# A nanobody against UPF0235 protein DRP57_06955 from Spirochaetota

Target sequence: MRVSIKVIPAAGSNKINGCKNGELVVKVKAQAEKGKANKELLKYISKLCGIPRSEISIVSGSVSHHKIIEIPDEYKKNIEKLR

Starting nanobody, numbered sequentially rather than by an antibody scheme: QVQLVESGGGLVQAGDSLRLSCAASGRDSSIFVMAWFRQAPGKEREFVAAIRTVIGKTYYADSVRGRFTISKDNAKNTVNLRMNSLKSEDTAIYYCAAGNTVDDEPLTNPGAYEYWGQGTQVTVSS

Predicted structure:
């Protein structure tokens, strides 16, 4: 399944900031540059939802604050708990 | 803001059981760990148990493993601590705590938790 995310980089800590306009708003402690925010985002979602890191990918928006990630459908209910 | 309110403390005899509850009110979509800590007179606050709310994984201090059970009530946003086979060493003020991180600090570190209750006294007499 695909999940729409807005990433806010360079935050003081990793945090879910609710859902806005159909996007999950995620603050990450990593800077935006050189894929650091992307790596931190995927690590954080993996740990929150118990999804193996290798099973999460960014399918759109690698260089944008607005991203789409792909996850296995079996974790749908865990992702929904973040909204 | 979230407020945490503990209940269920009291005076019991060694070997008894007791159930603590922690009710969370308010909203913070970033709370993903809830825990119990305790503080005996003259000692530092120590970790008792934690639960990761999304995946349901539980963690226990060695001193309480096998005797205490942490659980989450999915309908009431309430975390419970069932304490069996109580010992005088379990005498303490028990605090409920809540936080958002699973990887910035160890779950056993009070610094990992953003919200704290006022505590409930548990006294175990021999």
């Amino acid at each position: 399944m695909r999940v729409s995310i807005k990433v806010i980089p360079a935050a003081g800590s990793n945090k879910i900031n609710g859902c806005k306009n159909g996007e999950l708003v995620v603050k990450v402690k990593a800077q935006a540059e050189k894929g650091k925010a992307n790596k931190e985002l995927l690590k954080y979602i993996s740990k929150l939802c118990g999804i193996p890191r290798s099973e999460i990918s960014i399918v759109s928006g690698s260089v944008s604050h607005h991203k789409i990630i792909e996850i296995p459908d079996e974790y749908k209910k865990n992702i929904e708990k973040l909204r | 803001q979230v407020q945490l309110v503990e209940s269920g403390g009291g005076l019991v005899q060694a070997g008894d059981s007791l159930r603590l509850s922690c009710a969370a009110s308010g909203r913070d979509s970033s709370i993903f760990v809830m825990a119990w800590f305790r503080q005996a007179p003259g000692k530092e606050r120590e970790f008792v148990a934690a639960i990761r709310t999304v995946i349901g994984k539980t963690y226990y201090a060695d001193s309480v493993r096998g005797r205490f059970t942490i659980s989450k009530d999915n309908a009431k946003n309430t975390v419970n601590l069932r304490m069996n086979s109580l010992k005088s060493e379990d005498t303490a003020i028990y605090y409920c705590a809540a936080g958002n991180t699973v990887d910035d600090e160890p779950l056993t570190n009070p610094g990992a938790y953003e919200y704290w209750g006022q505590g409930t006294q548990v006294t175990v007499s021999s």

Nothing was measured in the lab; every structure and every effect came from computational prediction.

## CDR1 and CDR3

The first variant, S29->D + D104->L, greatly reduced predicted binding. In CDR1, S29 had hydrogen-bonded to the backbone of target G18, while D104 in CDR3 had no stable contact. The variant could not be placed reliably on the target. A charged aspartate may have suited that backbone less well than a small hydroxyl.

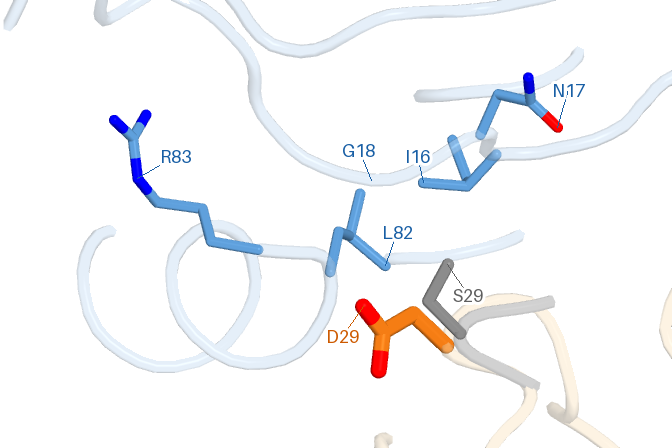
S29->D overlaid on the earlier pose near target I16, N17 and G18, with the old side chain gray, the new one orange and target residues blue. The close-ups each come from a single predicted structure, whose polar contacts are dashed; the discussion ignores those that don't recur across predictions.

F32->Y + D103->S was strongly disfavored by the calculation. F32 in CDR1 had rested against target I16, L48 and L82, whereas D103 only grazed target N14 and K47. No dependable pose emerged, perhaps because tyrosine brought a polar hydroxyl into a hydrophobic patch.

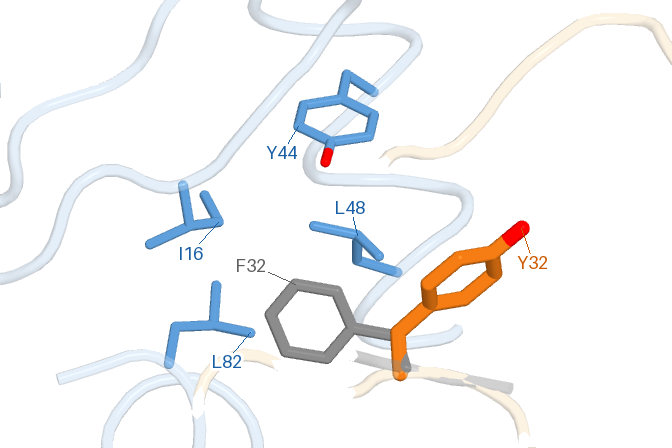
F32->Y overlaid on the earlier pose near target I16, L48 and L82.

With V102->A + D103->S, predicted binding was reduced. V102 in CDR3 had leaned on K47 and L48 of a target helix. The new pose was uncertain, but alanine would cover less of that surface, and serine removed a negative charge near the lysine.

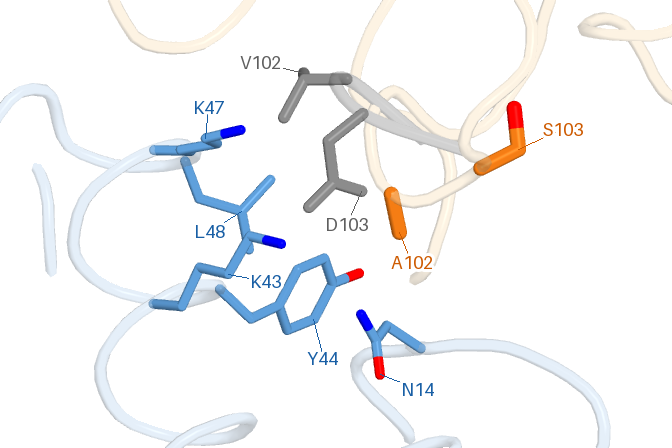
V102->A + D103->S overlaid on the earlier pose near target Y44, K47 and L48.

S29->L + N100->K sharply reduced predicted binding and left the pose unresolved. Leucine could not reproduce serine's side-chain hydrogen bonding. N100 in CDR3 had brushed target N14, K15 and Y44, so a lysine there may have been repelled by K15.

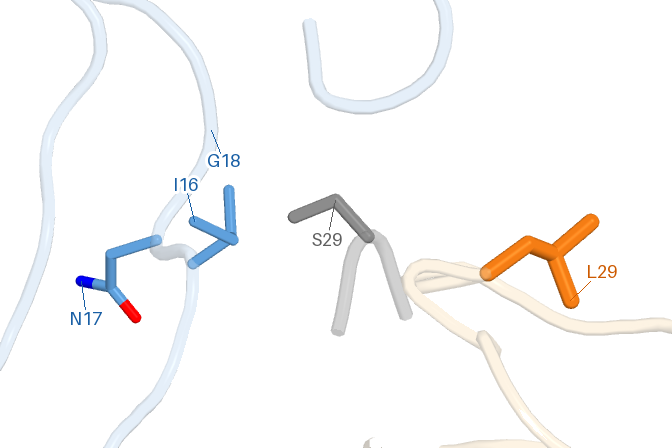
S29->L overlaid on the earlier pose near target I16, N17 and G18.

## CDR2 and the flanking loops

The calculation strongly disfavored S29->T + S30->L + V54->S. Binder S29 and S30 had met the target strand at G18 and K15, while V54 in CDR2 lay against target L48, N78 and K81. No reliable pose was found. Serine at 54 plausibly gave up nonpolar contact, though the CDR1 mutations could also have contributed.

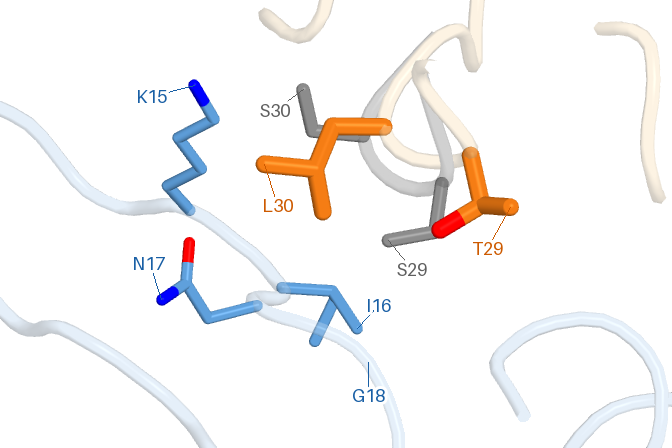
S29->T + S30->L overlaid on the earlier pose near target K15, I16 and G18.

S30->N + V54->I improved predicted binding and became the best design so far. Binder N30 kept the contact with target K15, reached I16 and hydrogen-bonded to its backbone. Binder I54 retained valine's contacts, including a backbone hydrogen bond to target K81, and extended to L82. Binder N100 also gained a hydrogen bond to target Y44. An amide suited to exposed backbone and a larger hydrophobic side chain may both have helped.

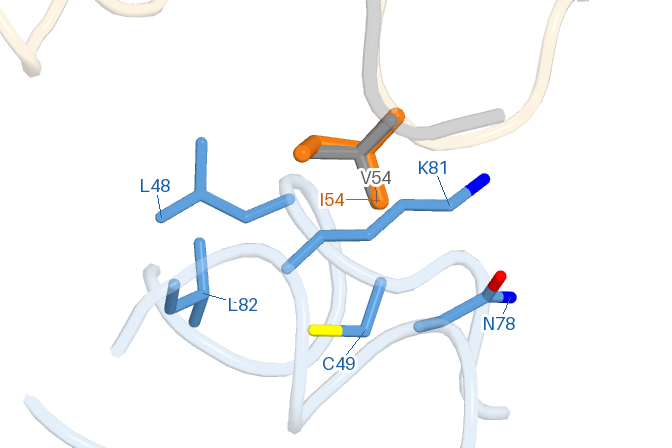
V54->I beside target L48, N78, K81 and L82.

For S29->V + N100->E, predicted binding was reduced. Binder V29 lost serine's light touch on target I16. E100 exchanged hydrogen bonds to target Y44 and the N14 backbone for a salt bridge with K15, and binder D104 paired with target K47. However, binder N30 lost its hold on the target strand, which the new charge pairs apparently did not offset.

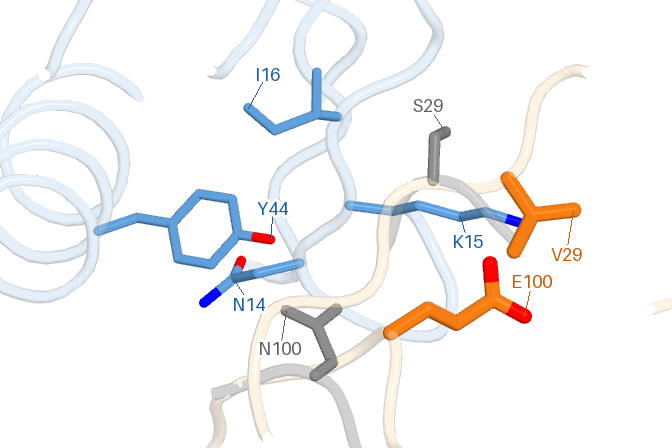
S29->V + N100->E beside target N14, K15, I16 and Y44.

S29->N + E105->D + P106->L was favored by the calculation and carried forward. Binder N29 only skimmed target I16 and G18, and CDR3 positions 105 and 106 had no stable contact before or after. Binder N100 lost its hydrogen bonds to the target, and D104 lost a salt bridge to target K29. The contacts did not explain the gain.

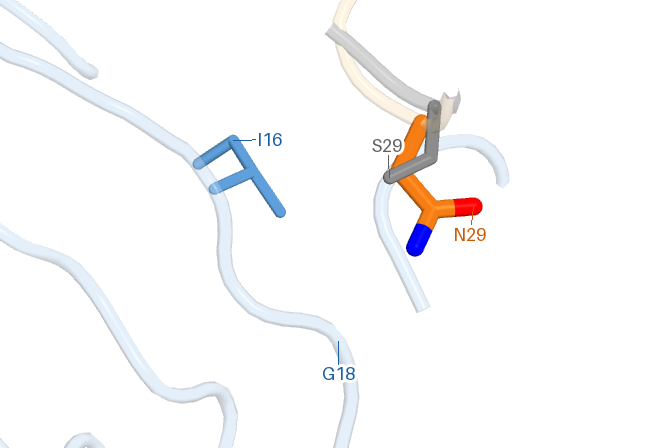
S29->N beside target I16 and G18.

N29->F + I54->Y + D103->E greatly reduced predicted binding, with no trustworthy pose. Aromatic rings at the strand edge and in I54's place between target helices may have been too bulky. Binder D103 had by then formed a salt bridge with target K47; glutamate kept the charge but changed its reach.

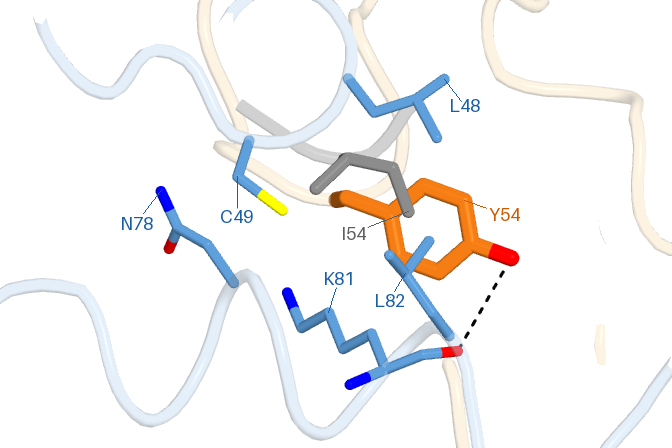
I54->Y beside target L48, N78, K81 and L82.

F32->H + I54->L + D103->L was heavily disfavored by the calculation, and its placement was uncertain. Histidine made the ring facing target I16, L48 and L82 more polar, leucine altered the branching at 54, and L103 could not form the salt bridge to target K47. Any of these could have mattered.

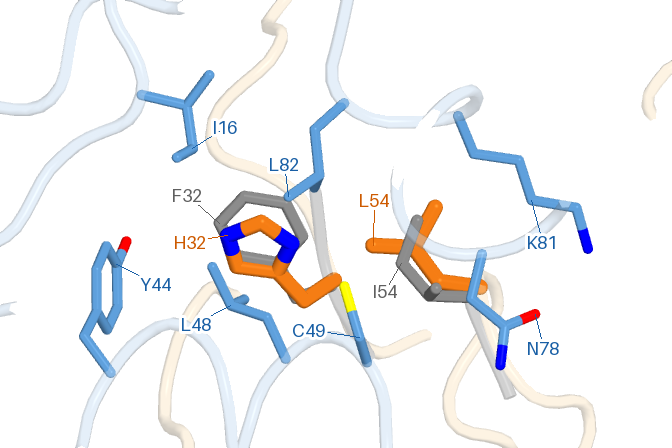
F32->H + I54->L overlaid on the earlier pose near target I16, L48, K81 and L82.

## CDR1 and residues away from the contact surface

After N30->T + F32->L, predicted binding was much reduced and no pose was dependable. Threonine may have been too short to replace N30's hydrogen bond to the backbone of target I16. Leucine remained hydrophobic but lacked the broad ring that had spanned target I16, L48 and L82.

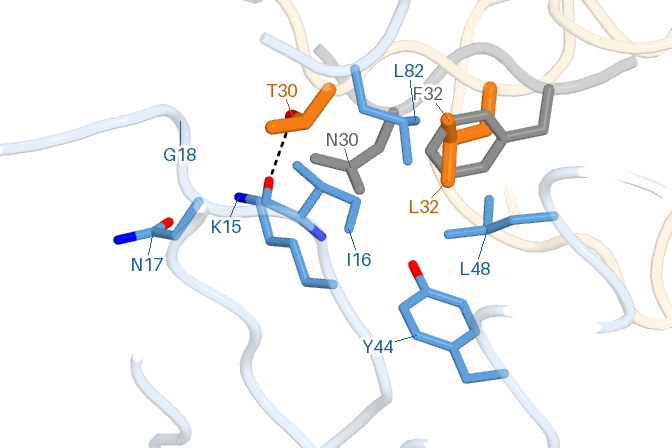
N30->T + F32->L beside target K15, I16, L48 and L82.

V33->A + T108->S improved predicted binding, making it the best design so far. Neither CDR1 position 33 nor CDR3 position 108 contacted the target steadily, before or after. Binder R52 in CDR2 regained a hydrogen bond to the backbone of target K47, also present in the starting design. The smaller side chains may have let the loops settle differently.

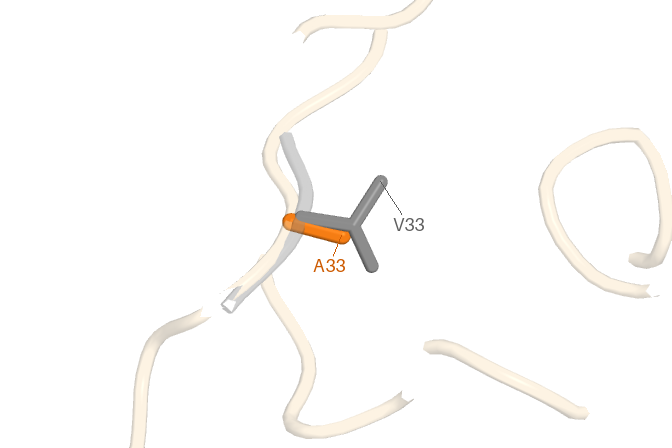
V33->A, with no target residue close enough to be drawn.

## The hydrophobic patch around target L48

The calculation strongly disfavored F32->Y + I54->E and gave no reliable pose. Binder F32 and I54 had shared target L48 and L82, with I54 now also touching C49. Burying a hydroxyl and a carboxylate there was probably costly, even with target K81 nearby.

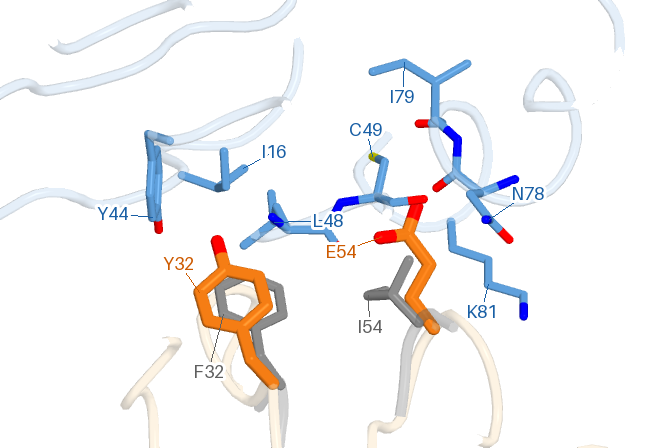
F32->Y + I54->E overlaid on the earlier pose near target I16, L48, C49 and K81.

F32->L + V102->E + D103->G greatly reduced predicted binding. The pose was uncertain, but the mutations removed the ring at 32, put a charge where V102 had covered target Y44, K47 and L48, and eliminated D103's salt bridge. Glutamate at 102 apparently could not compensate, despite the neighboring target lysine.

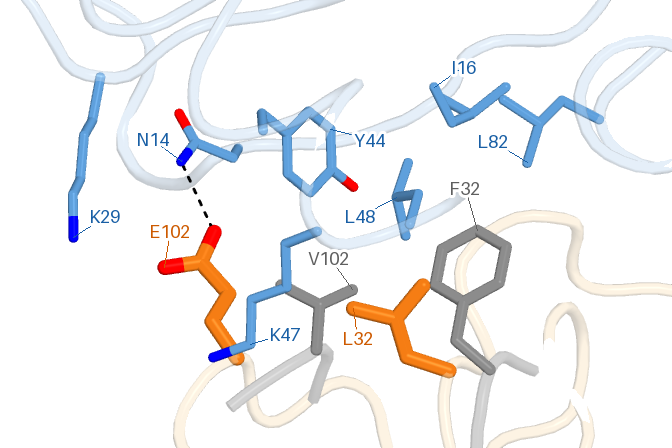
F32->L + V102->E beside target I16, Y44, K47 and L48.

With F32->Y + I54->L, predicted binding was again much reduced. Binder Y32 kept target L48 and L82 but lost I16, and binder N30 no longer rested against I16 either. L54 kept its backbone hydrogen bond to target K81 but lost N78. Even these conservative mutations seemed to loosen the fit.

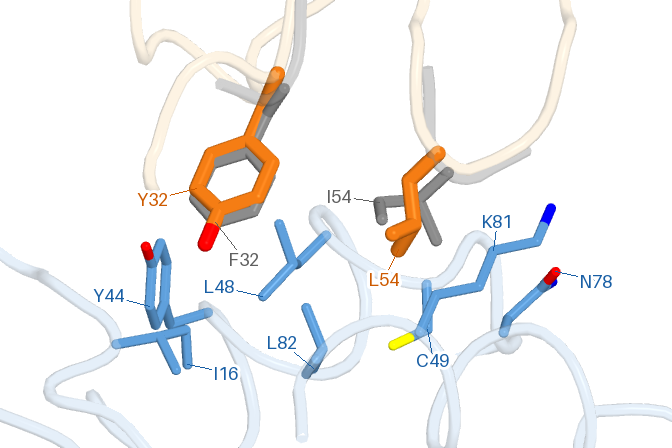
F32->Y + I54->L beside target I16, L48, N78 and L82.

F32->Y + I54->V + L106->R was strongly disfavored by the calculation. Binder Y32 touched only target L48, V54 lost target L48 and L82, and R106, like leucine, made no stable contact. Binder R52 lost its hydrogen bond, and V102 lost target Y44 and L48. Valine at 54 had given a defined interface in the starting design, which cast suspicion on tyrosine without isolating it.

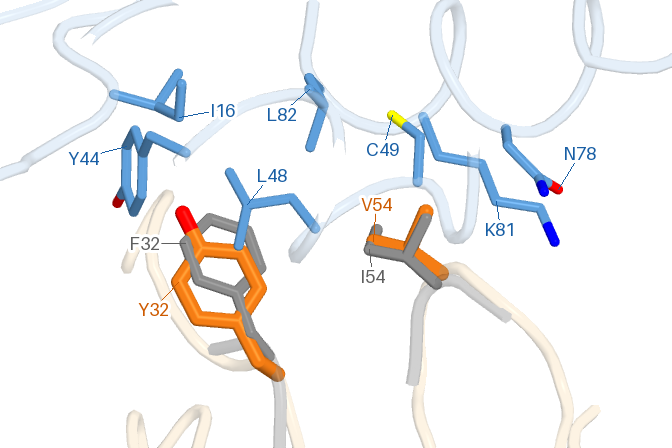
F32->Y + I54->V beside target I16, Y44, L48 and L82.

## What the target wants from a binder

The best design overall carried S29->N + S30->N + V33->A + V54->I + E105->D + P106->L + T108->S. Its predicted binding was greatly improved over the start, and its interface was modelled with confidence.

Final nanobody: QVQLVESGGGLVQAGDSLRLSCAASGRDNNIFAMAWFRQAPGKEREFVAAIRTIIGKTYYADSVRGRFTISKDNAKNTVNLRMNSLKSEDTAIYYCAAGNTVDDDLLSNPGAYEYWGQGTQVTVSS

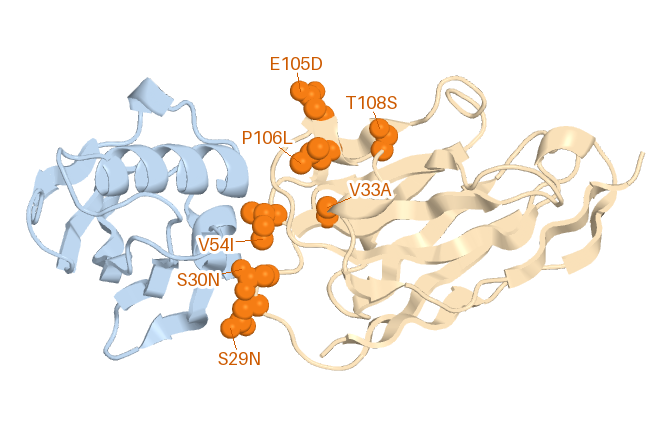
The final complex, with the target pale blue, the binder pale orange and side chains that differ from the start as orange spheres.

The predictions favored a closely fitted hydrophobic center around target L48. Binder F32 spanned target I16, L48 and L82, while I54 filled the space among target L48, C49, N78, K81 and L82 and hydrogen-bonded to K81 through its backbone. Binder I55 covered target C49, and V102 lay against target Y44, K47 and L48.

At the rim, the favored design used polar side chains: an amide at binder 30 for the backbone of target I16, R52 for the backbone of target K47, and an acid at binder 103 for that lysine's charge.

The calculation disfavored every variant that replaced F32, even with tyrosine, as well as those with polar, charged, aromatic or leucine side chains at 54, alanine or glutamate at 102, a charge at 100, or a hydrophobic or acidic residue at 29. Since mutations always came in groups, these preferences remained inferences. The predicted gains all came with F32 and V102 intact, some from mutations outside the direct contacts.